Biochemist: The target is a bacterial flavin reductase like domain-containing protein: MPTPEAETKKQAQDSGAEDSQFDGRAFRHALGQFATGVAIITAMGPDEQPIGMTMSSFNSVSLDPPLILFSVERKSYSLQAMQDAEGYAVNILSRAQEQLSNKFARALSDKFADVEHEPGFAQAPLLRDALAHFECAPYANYDGGDHVIFVGRVVRFSARTDLDPLVFFRGKYADLTTETRPAPQWPLPIHY

The starting minibinder is: MSERLRELIREHGNGLYGELLRKLMNKYRAAVEAGDTKKAAIQFKRIIAAIKHMAKHIEERANQ

The predicted pose of the binder on its target:
Amino acid sequence: MPTPEAETKKQAQDSGAEDSQFDGRAFRHALGQFATGVAIITAMGPDEQPIGMTMSSFNSVSLDPPLILFSVERKSYSLQAMQDAEGYAVNILSRAQEQLSNKFARALSDKFADVEHEPGFAQAPLLRDALAHFECAPYANYDGGDHVIFVGRVVRFSARTDLDPLVFFRGKYADLTTETRPAPQWPLPIHY
Amino acid sequence: MSERLRELIREHGNGLYGELLRKLMNKYRAAVEAGDTKKAAIQFKRIIAAIKHMAKHIEERANQ
């Protein structure tokens, strides 16, 4: 399966199309300066076939009500199943789950083979040993250009503190440093 | 619906599991009306799974 970025570069730039105003590689490079975790979005698809896809587009939206978001490429084979799902899960990956990330990033017909999981809300697979799970009911979907933005209402969640996250930076997996930093004296006013 | 069950549903999402179950029941009914026995069986299994997941969730909250 081609990557979303490769499929969005159109050959319309000579006719004055807006796509020719950005160098696609430079834009993707700039986007890549924002380090993220890695998530696998899972849902139960039609005919009892679970679906899953790796992405780095997870973000928080609201604490009350508890909302999260992610985006799915319109060219994804899983888009319609995601739009039709009664619920889905966000599986935040630990550092140890790099190979799981790779597996769910590929266009494979049997991604769940040898993958331990338990059914979550709406039978969304909860991948074992993930750093965190957010089990969601669909809240809203929005047009996101060549993506659809999914906003999920969190029904239940879990997180653990004994694992390091899998990090994605500049198109590559990266590690967090183990250097000790002083705890802040006061809660940081970072918005979620 | 019993008062106990109503209270537990209210405690754990104020009807989010109820909304899931209604959606699944609608898909089940649609499959039955279309004569699609395979899809109806799948939807019935999904309904049972949702009830089991709701019960487990409520039990976990009750033990905290």
């Amino acid at each position: 399966m081609p990557t979303p970025e490769a499929e969005t570069k159109k050959q319309a730039q000579d006719s004055g199309a807006e796509d020719s105003q950005f160098d696609g590689r430079a834009f993707r490079h700039a986007l890549g300066q924002f380090a993220t975790g890695v998530a696998i979005i899972t849902a139960m698809g039609p005919d009892e076939q679970p679906i899953g896809m790796t992405m780095s587009s997870f973000n928080s939206v609201s604490l009350d009500p508890p909302l999260i978001l992610f985006s799915v490429e319109r060219k994804s084979y899983s888009l319609q199943a995601m739009q039709d799902a009664e619920g889905y899960a966000v599986n935040i990956l630990s550092r140890a789950q790099e190979q799981l990330s790779n597996k769910f990033a590929r266009a494979l017909s049997d991604k769940f083979a040898d993958v331990e999981h338990e059914p979550g809300f709406a039978q969304a697979p909860l991948l074992r040993d993930a750093l965190a799970h957010f089990e969601c009911a669909p809240y809203a979907n929005y047009d996101g250009g060549d993506h659809v933005i999914f906003v999920g209402r969190v029904v239940r969640f879990s997180a653990r503190t004994d694992l390091d996250p899998l990090v994605f930076f500049r198109g590559k997996y990266a590690d967090l440093t183990t250097e000790t930093r002083p705890a802040p004296q006061w809660p940081l006013p970072i918005h979620y | 619906m019993s008062e106990r069950l109503r209270e537990l549903i209210r405690e754990h999402g104020n009807g989010l599991y109820g909304e899931l179950l209604r959606k699944l029941m609608n898909k089940y009914r649609a499959a039955v009306e279309a004569g699609d026995t395979k899809k109806a069986a799948i939807q019935f299994k999904r309904i049972i799974a949702a009830i089991k997941h709701m019960a487990k969730h409520i039990e976990e909250r009750a033990n905290q």

Structural biologist: Every structure here is predicted, and every binding outcome is inferred from those structures rather than measured.

Biochemist: Does the binder edit H53D strengthen binding?

Structural biologist: Yes, predicted binding strengthens, and this design becomes the running best. In helix 3, H53 lies against target G120, F121 and R156 and hydrogen-bonds to E135, R156 and the F121 backbone. Aspartate trades all that for a salt bridge with R156. Binder E60 loses its own bridge to that arginine, while binder Y17 leaves target V155 and hydrogen-bonds to R156. A well-placed negative charge seems to outweigh histidine's broader contact.

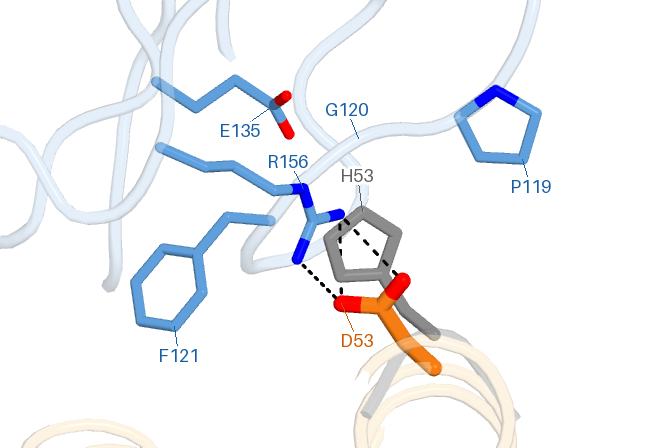
H53D beside target G120, F121, E135 and R156, with the old side chain gray, the new one orange and target residues blue. Dashes in these pictures mark polar contacts in a single prediction; some don't hold up in repeat predictions, and the text doesn't count them.

Biochemist: What do L24R and K27N do to affinity?

Structural biologist: They reduce predicted affinity, so neither stays. In helix 2, R24 keeps leucine's contact with target E86, adding a salt bridge to it and a hydrogen bond to Q123. The shorter, neutral N27, however, loses lysine's bridge to E86 and its hydrogen bond to the target's D84 backbone. That loss may dominate, though the edits aren't separated.

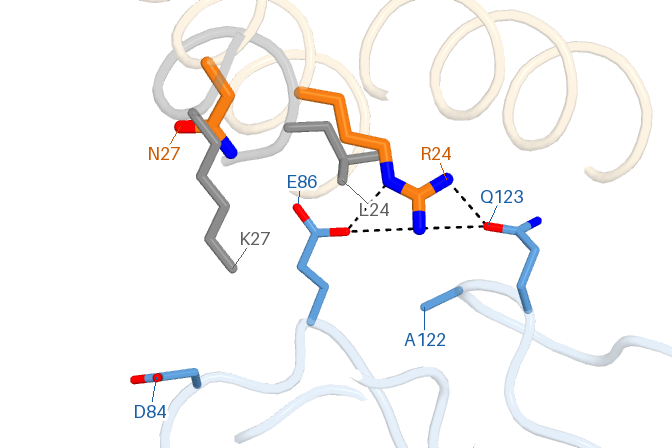
L24R and K27N near target D84, E86 and Q123.

Biochemist: Would a variant with L20V, L24I and D53E lose grip on the target?

Structural biologist: Yes, its modelled grip loosens sharply, and the running best stands. Beforehand, binder L20 nestles against target E86, F121 and A122, L24 touches E86, and D53 pairs with R156. The variant can't be placed reliably, so there are no new contacts to explain the drop.

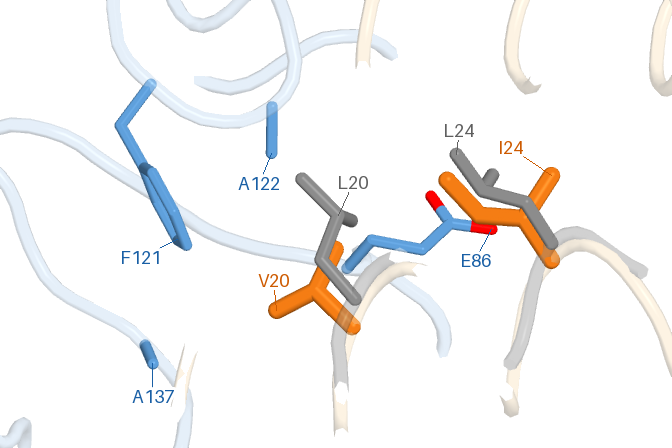
L20V and L24I with target E86, F121, A122 and A137.

Biochemist: Do G13L and Y17D strengthen binding?

Structural biologist: Yes, computed binding improves, and both carry forward. In helix 2, D17 replaces tyrosine's packing against target F121 and hydrogen bond to R156 with a salt bridge to R156. Binder H57 gains a hydrogen bond there too, while K27 loses its bond to target D84. Position 13, in helix 1, has no stable target contact either way. Charge pairing is a plausible cause, but leucine could also steady the helix.

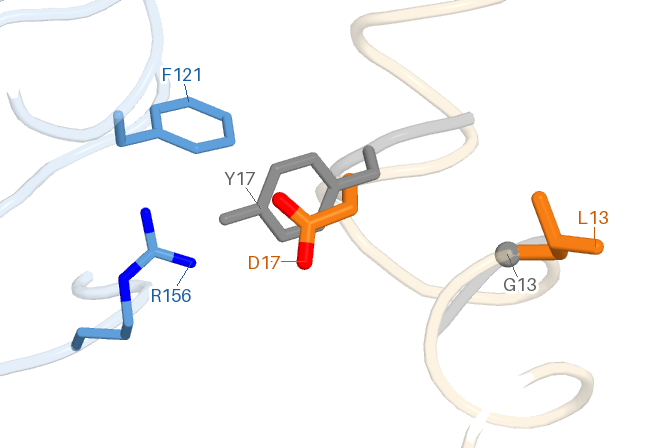
Y17D and G13L with target F121 and R156.

Biochemist: What does R10E do to affinity?

Structural biologist: It leaves predicted affinity about where it is, and isn't kept. Neither side chain at this helix 1 position consistently reaches the target.

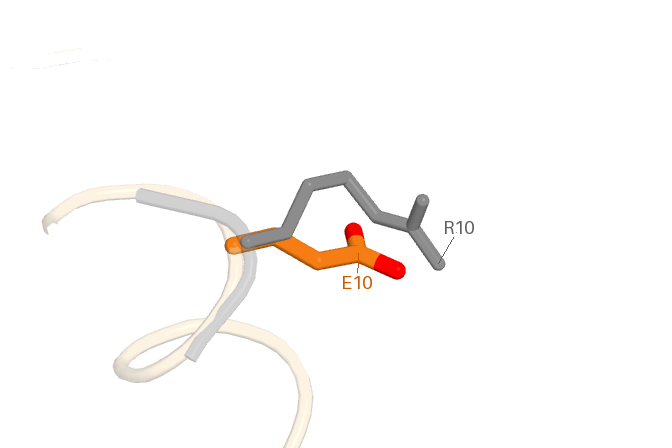
R10E, with no target residue close enough to draw.

Biochemist: Would the K23R variant lose grip?

Structural biologist: No, its expected grip is much the same, so lysine stays. Unlike lysine, this helix 2 arginine engages target E86, through a salt bridge and a backbone hydrogen bond. But binder R46 loses its bridge to E86, so one partner may simply replace another.

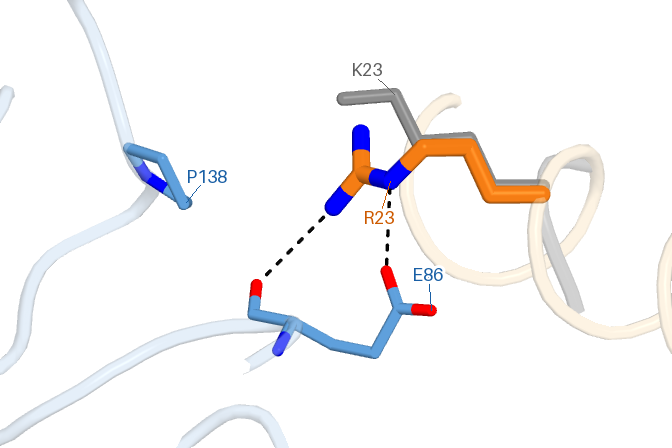
K23R near target E86 and P138.

Biochemist: Do L16I, L20N and D53Y strengthen binding?

Structural biologist: No, predicted binding gets far weaker, and all are dropped. In helix 2, I16 keeps target R153 and V155 and adds F121, while polar N20 retains only F121. Y53 spreads over target G120, F121, E135 and R156, with hydrogen bonds to the latter two, but forfeits the salt bridge. The added contacts apparently can't repay the lost charge and leucine packing.

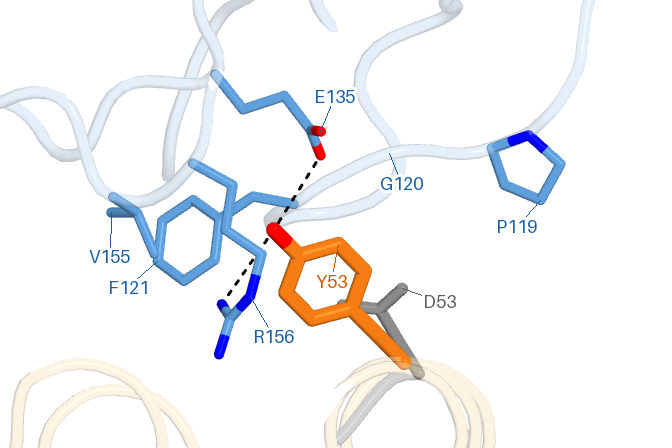
D53Y among target G120, F121, E135 and R156.

Biochemist: How do K39A and H57Q affect affinity?

Structural biologist: Computed affinity hardly moves, so the running best is unchanged. Both sit in helix 3, where position 39 has no lasting target contact before or after. Q57 still leans on target R156 without histidine's hydrogen bond, suggesting that bond matters little.

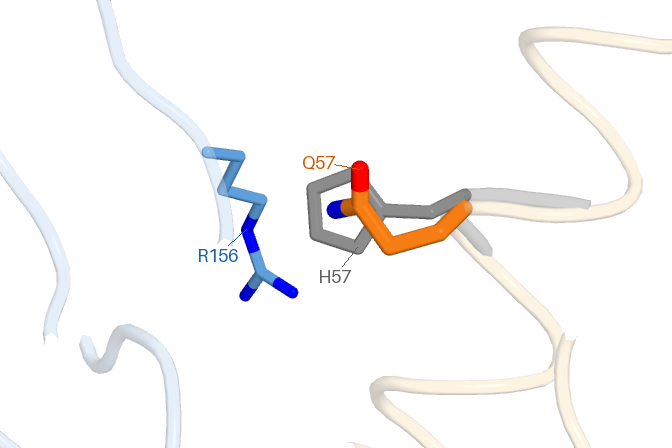
H57Q beside target R156.

Biochemist: Would a design with L16R, L20V and I42V lose grip?

Structural biologist: Yes, its predicted grip loosens greatly, and it is discarded. The binder settles in a different pose. R16 leaves leucine's place on target R153 and V155 to pair with E86, and V20 loses stable contact. So does V42 in helix 3, where isoleucine only grazes target E48. Disrupting the nonpolar face of helix 2 may explain the shift.

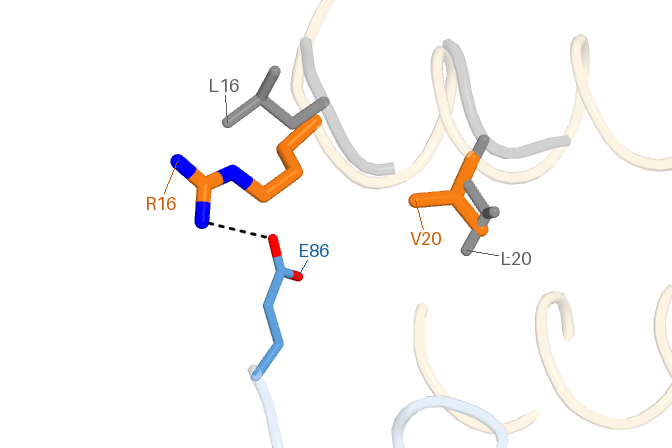
L16R and L20V near target E86, with the old binder laid onto the new pose.

Biochemist: Do L16Y and K27L strengthen binding?

Structural biologist: No, modelled binding weakens, so neither is kept. Y16 adds packing against target F121 and A137 and a hydrogen bond to R153. But uncharged L27 can't form lysine's salt bridge with target E86, and binder D17 loses its bridge to R156. Those charge pairs may be worth more than the ring's extra surface.

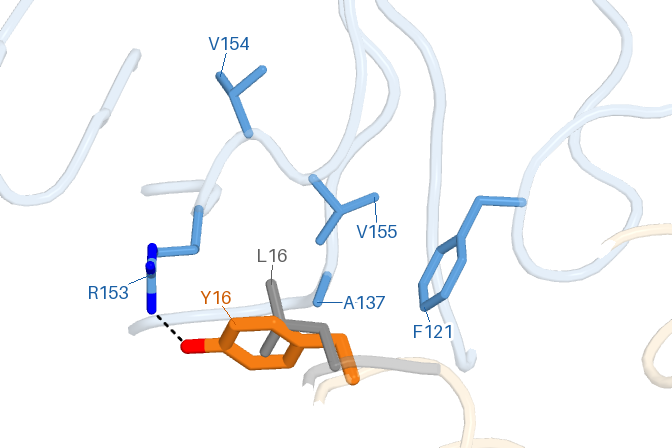
L16Y among target F121, A137, R153 and V155.

Biochemist: What do R10E, H12Y and K39A do to affinity?

Structural biologist: They raise predicted affinity, and all three join the running best. In helix 1, Y12 just brushes target R156, whereas histidine has no consistent contact. Binder positions 10 and 39 remain off the interface. H12Y is the only edit not seen before, but no design isolates it, and such a faint contact doesn't explain the gain.

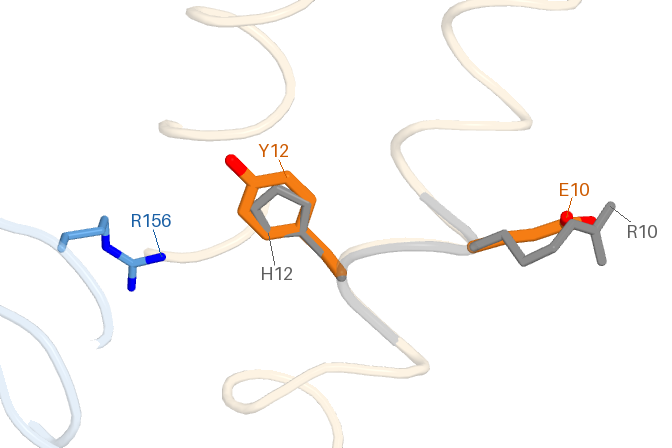
H12Y and R10E with target R156.

Biochemist: Would D17E with H57Q loosen the grip?

Structural biologist: No, the computed grip stays about the same, and neither is adopted. The longer E17 preserves the salt bridge to target R156 and also reaches F121, while Q57 again touches R156 without a hydrogen bond. Either acid seems to suit position 17.

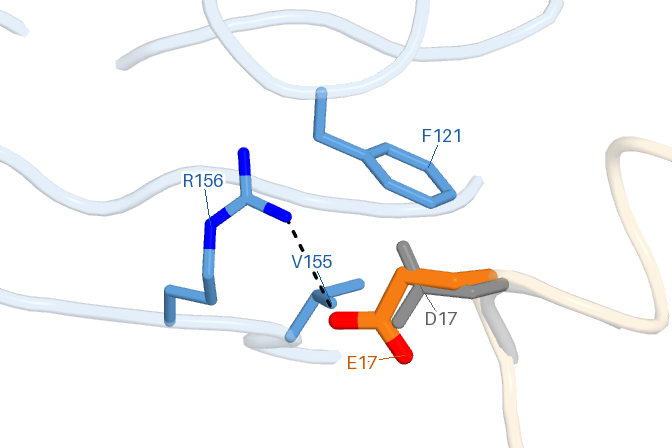
D17E near target F121, V155 and R156.

Biochemist: Do K27H and I42K strengthen binding?

Structural biologist: No, binding is predicted to weaken, and the running best holds. K42 swaps a glancing contact with target E48 for a salt bridge to D47. Meanwhile H27, shorter than lysine and mostly neutral, loses the bridge to target E86, and binder R46 loses its bridge to E48. The new pair apparently doesn't compensate.

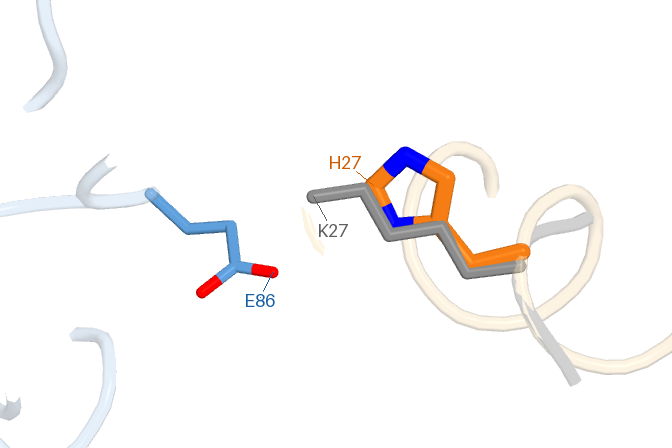
K27H beside target E86.

Biochemist: What happens to affinity with L16T, L24Y and R46E?

Structural biologist: Predicted affinity falls steeply, so none carries forward. In the running best, R46 in helix 3 bridges target E48 and E86 and hydrogen-bonds to the G45 backbone. Glutamate would probably repel those acids. However, the leucines resting on target R153, V155 and E86 change too, and without a trustworthy pose the cause stays open.

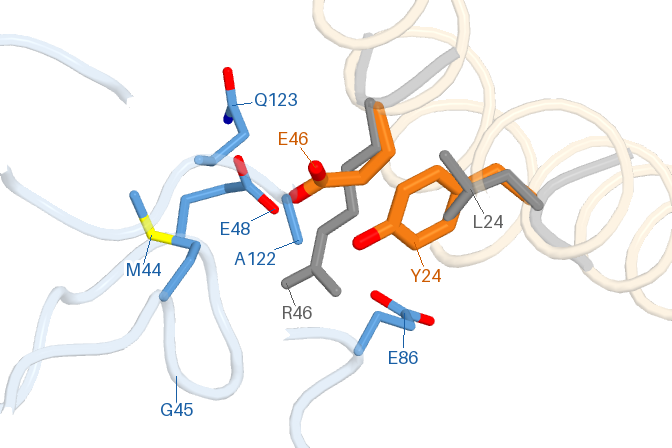
R46E and L24Y near target G45, E48 and E86, with the variant laid onto the earlier design's pose.

Biochemist: Would L20V alone loosen the grip?

Structural biologist: Yes, the modelled grip loosens dramatically, so leucine stays. V20 still touches target E86, F121 and A122, but binder R46 loses its links to G45 and E48, and binder K45 takes up E48. Valine is shorter and less comfortable in a helix, so it may fill the site poorly and disturb neighboring contacts.

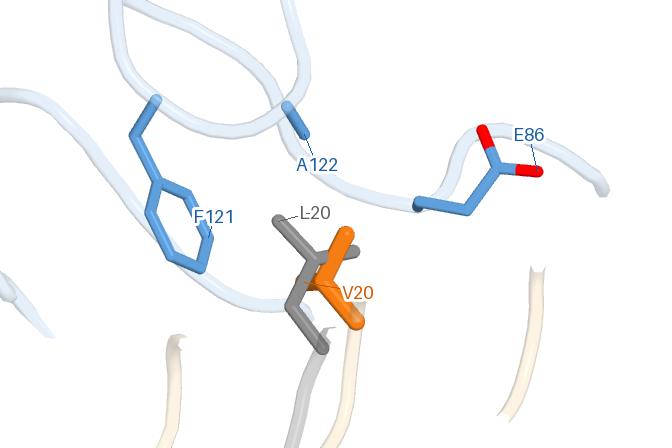
L20V against target E86, F121 and A122.

Biochemist: Do L16Y, L24N and I42N strengthen binding?

Structural biologist: No, predicted binding gets weaker, and they are set aside. Y16 again adds target F121 and A137, but N24 scarcely reaches E86, where leucine sits snugly, and N42 only skims D47 and E48. Lost packing at binder position 24 could be responsible, as could tyrosine's bulk.

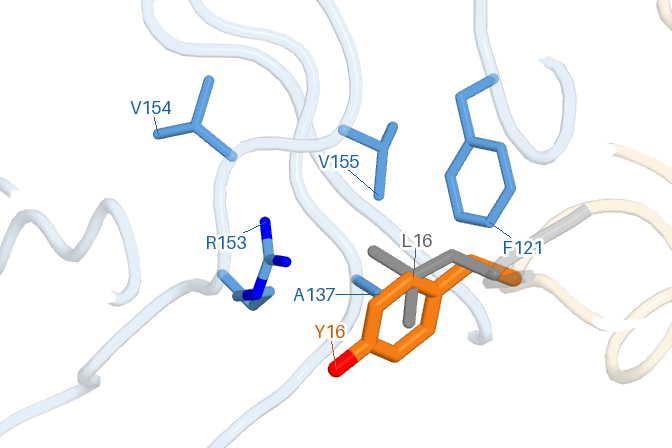
L16Y with target F121, A137, R153 and V155.

Biochemist: Which design is best overall?

Structural biologist: The one carrying R10E, H12Y, G13L, Y17D, K39A and H53D. It is predicted to bind far better than the start, with a confidently modelled interface. Its sequence is: MSERLRELIEEYLNGLDGELLRKLMNKYRAAVEAGDTKAAAIQFKRIIAAIKDMAKHIEERANQ

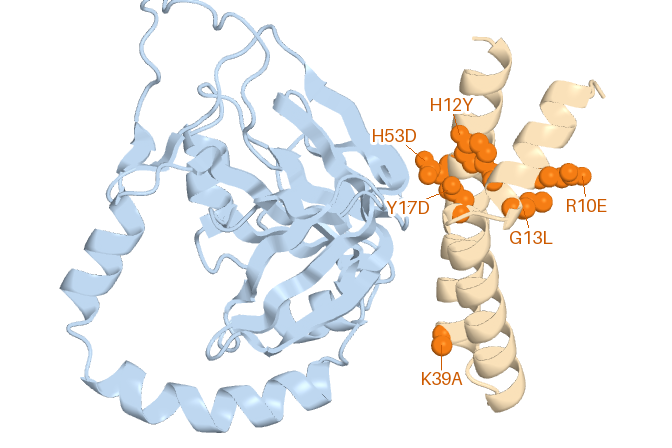
The whole final complex, with the target pale blue, the binder pale orange and side chains that differ from the start as orange spheres.

Biochemist: What does this target want from a binder?

Structural biologist: The predictions favor leucine packing flanked by complementary charges. Binder L20 sits against target E86, F121 and A122, L16 against R153 and V155, L24 against E86, and the small A49 against Q123. Target R156 is best served by aspartate at binder position 53 and an acid at 17, with histidine or glutamine at 57. Target E48 and E86 favor long, positive side chains, supplied by binder R46 and K27.

The clearest thing to avoid is shortening L20 to valine. Designs that replace L16 or L24, or remove the charge at 27, 46 or 53, also fare worse, though always alongside other edits. Extra contacts bring no predicted gain in these designs when they come at the cost of the salt bridges made by binder K27, R46 or D53.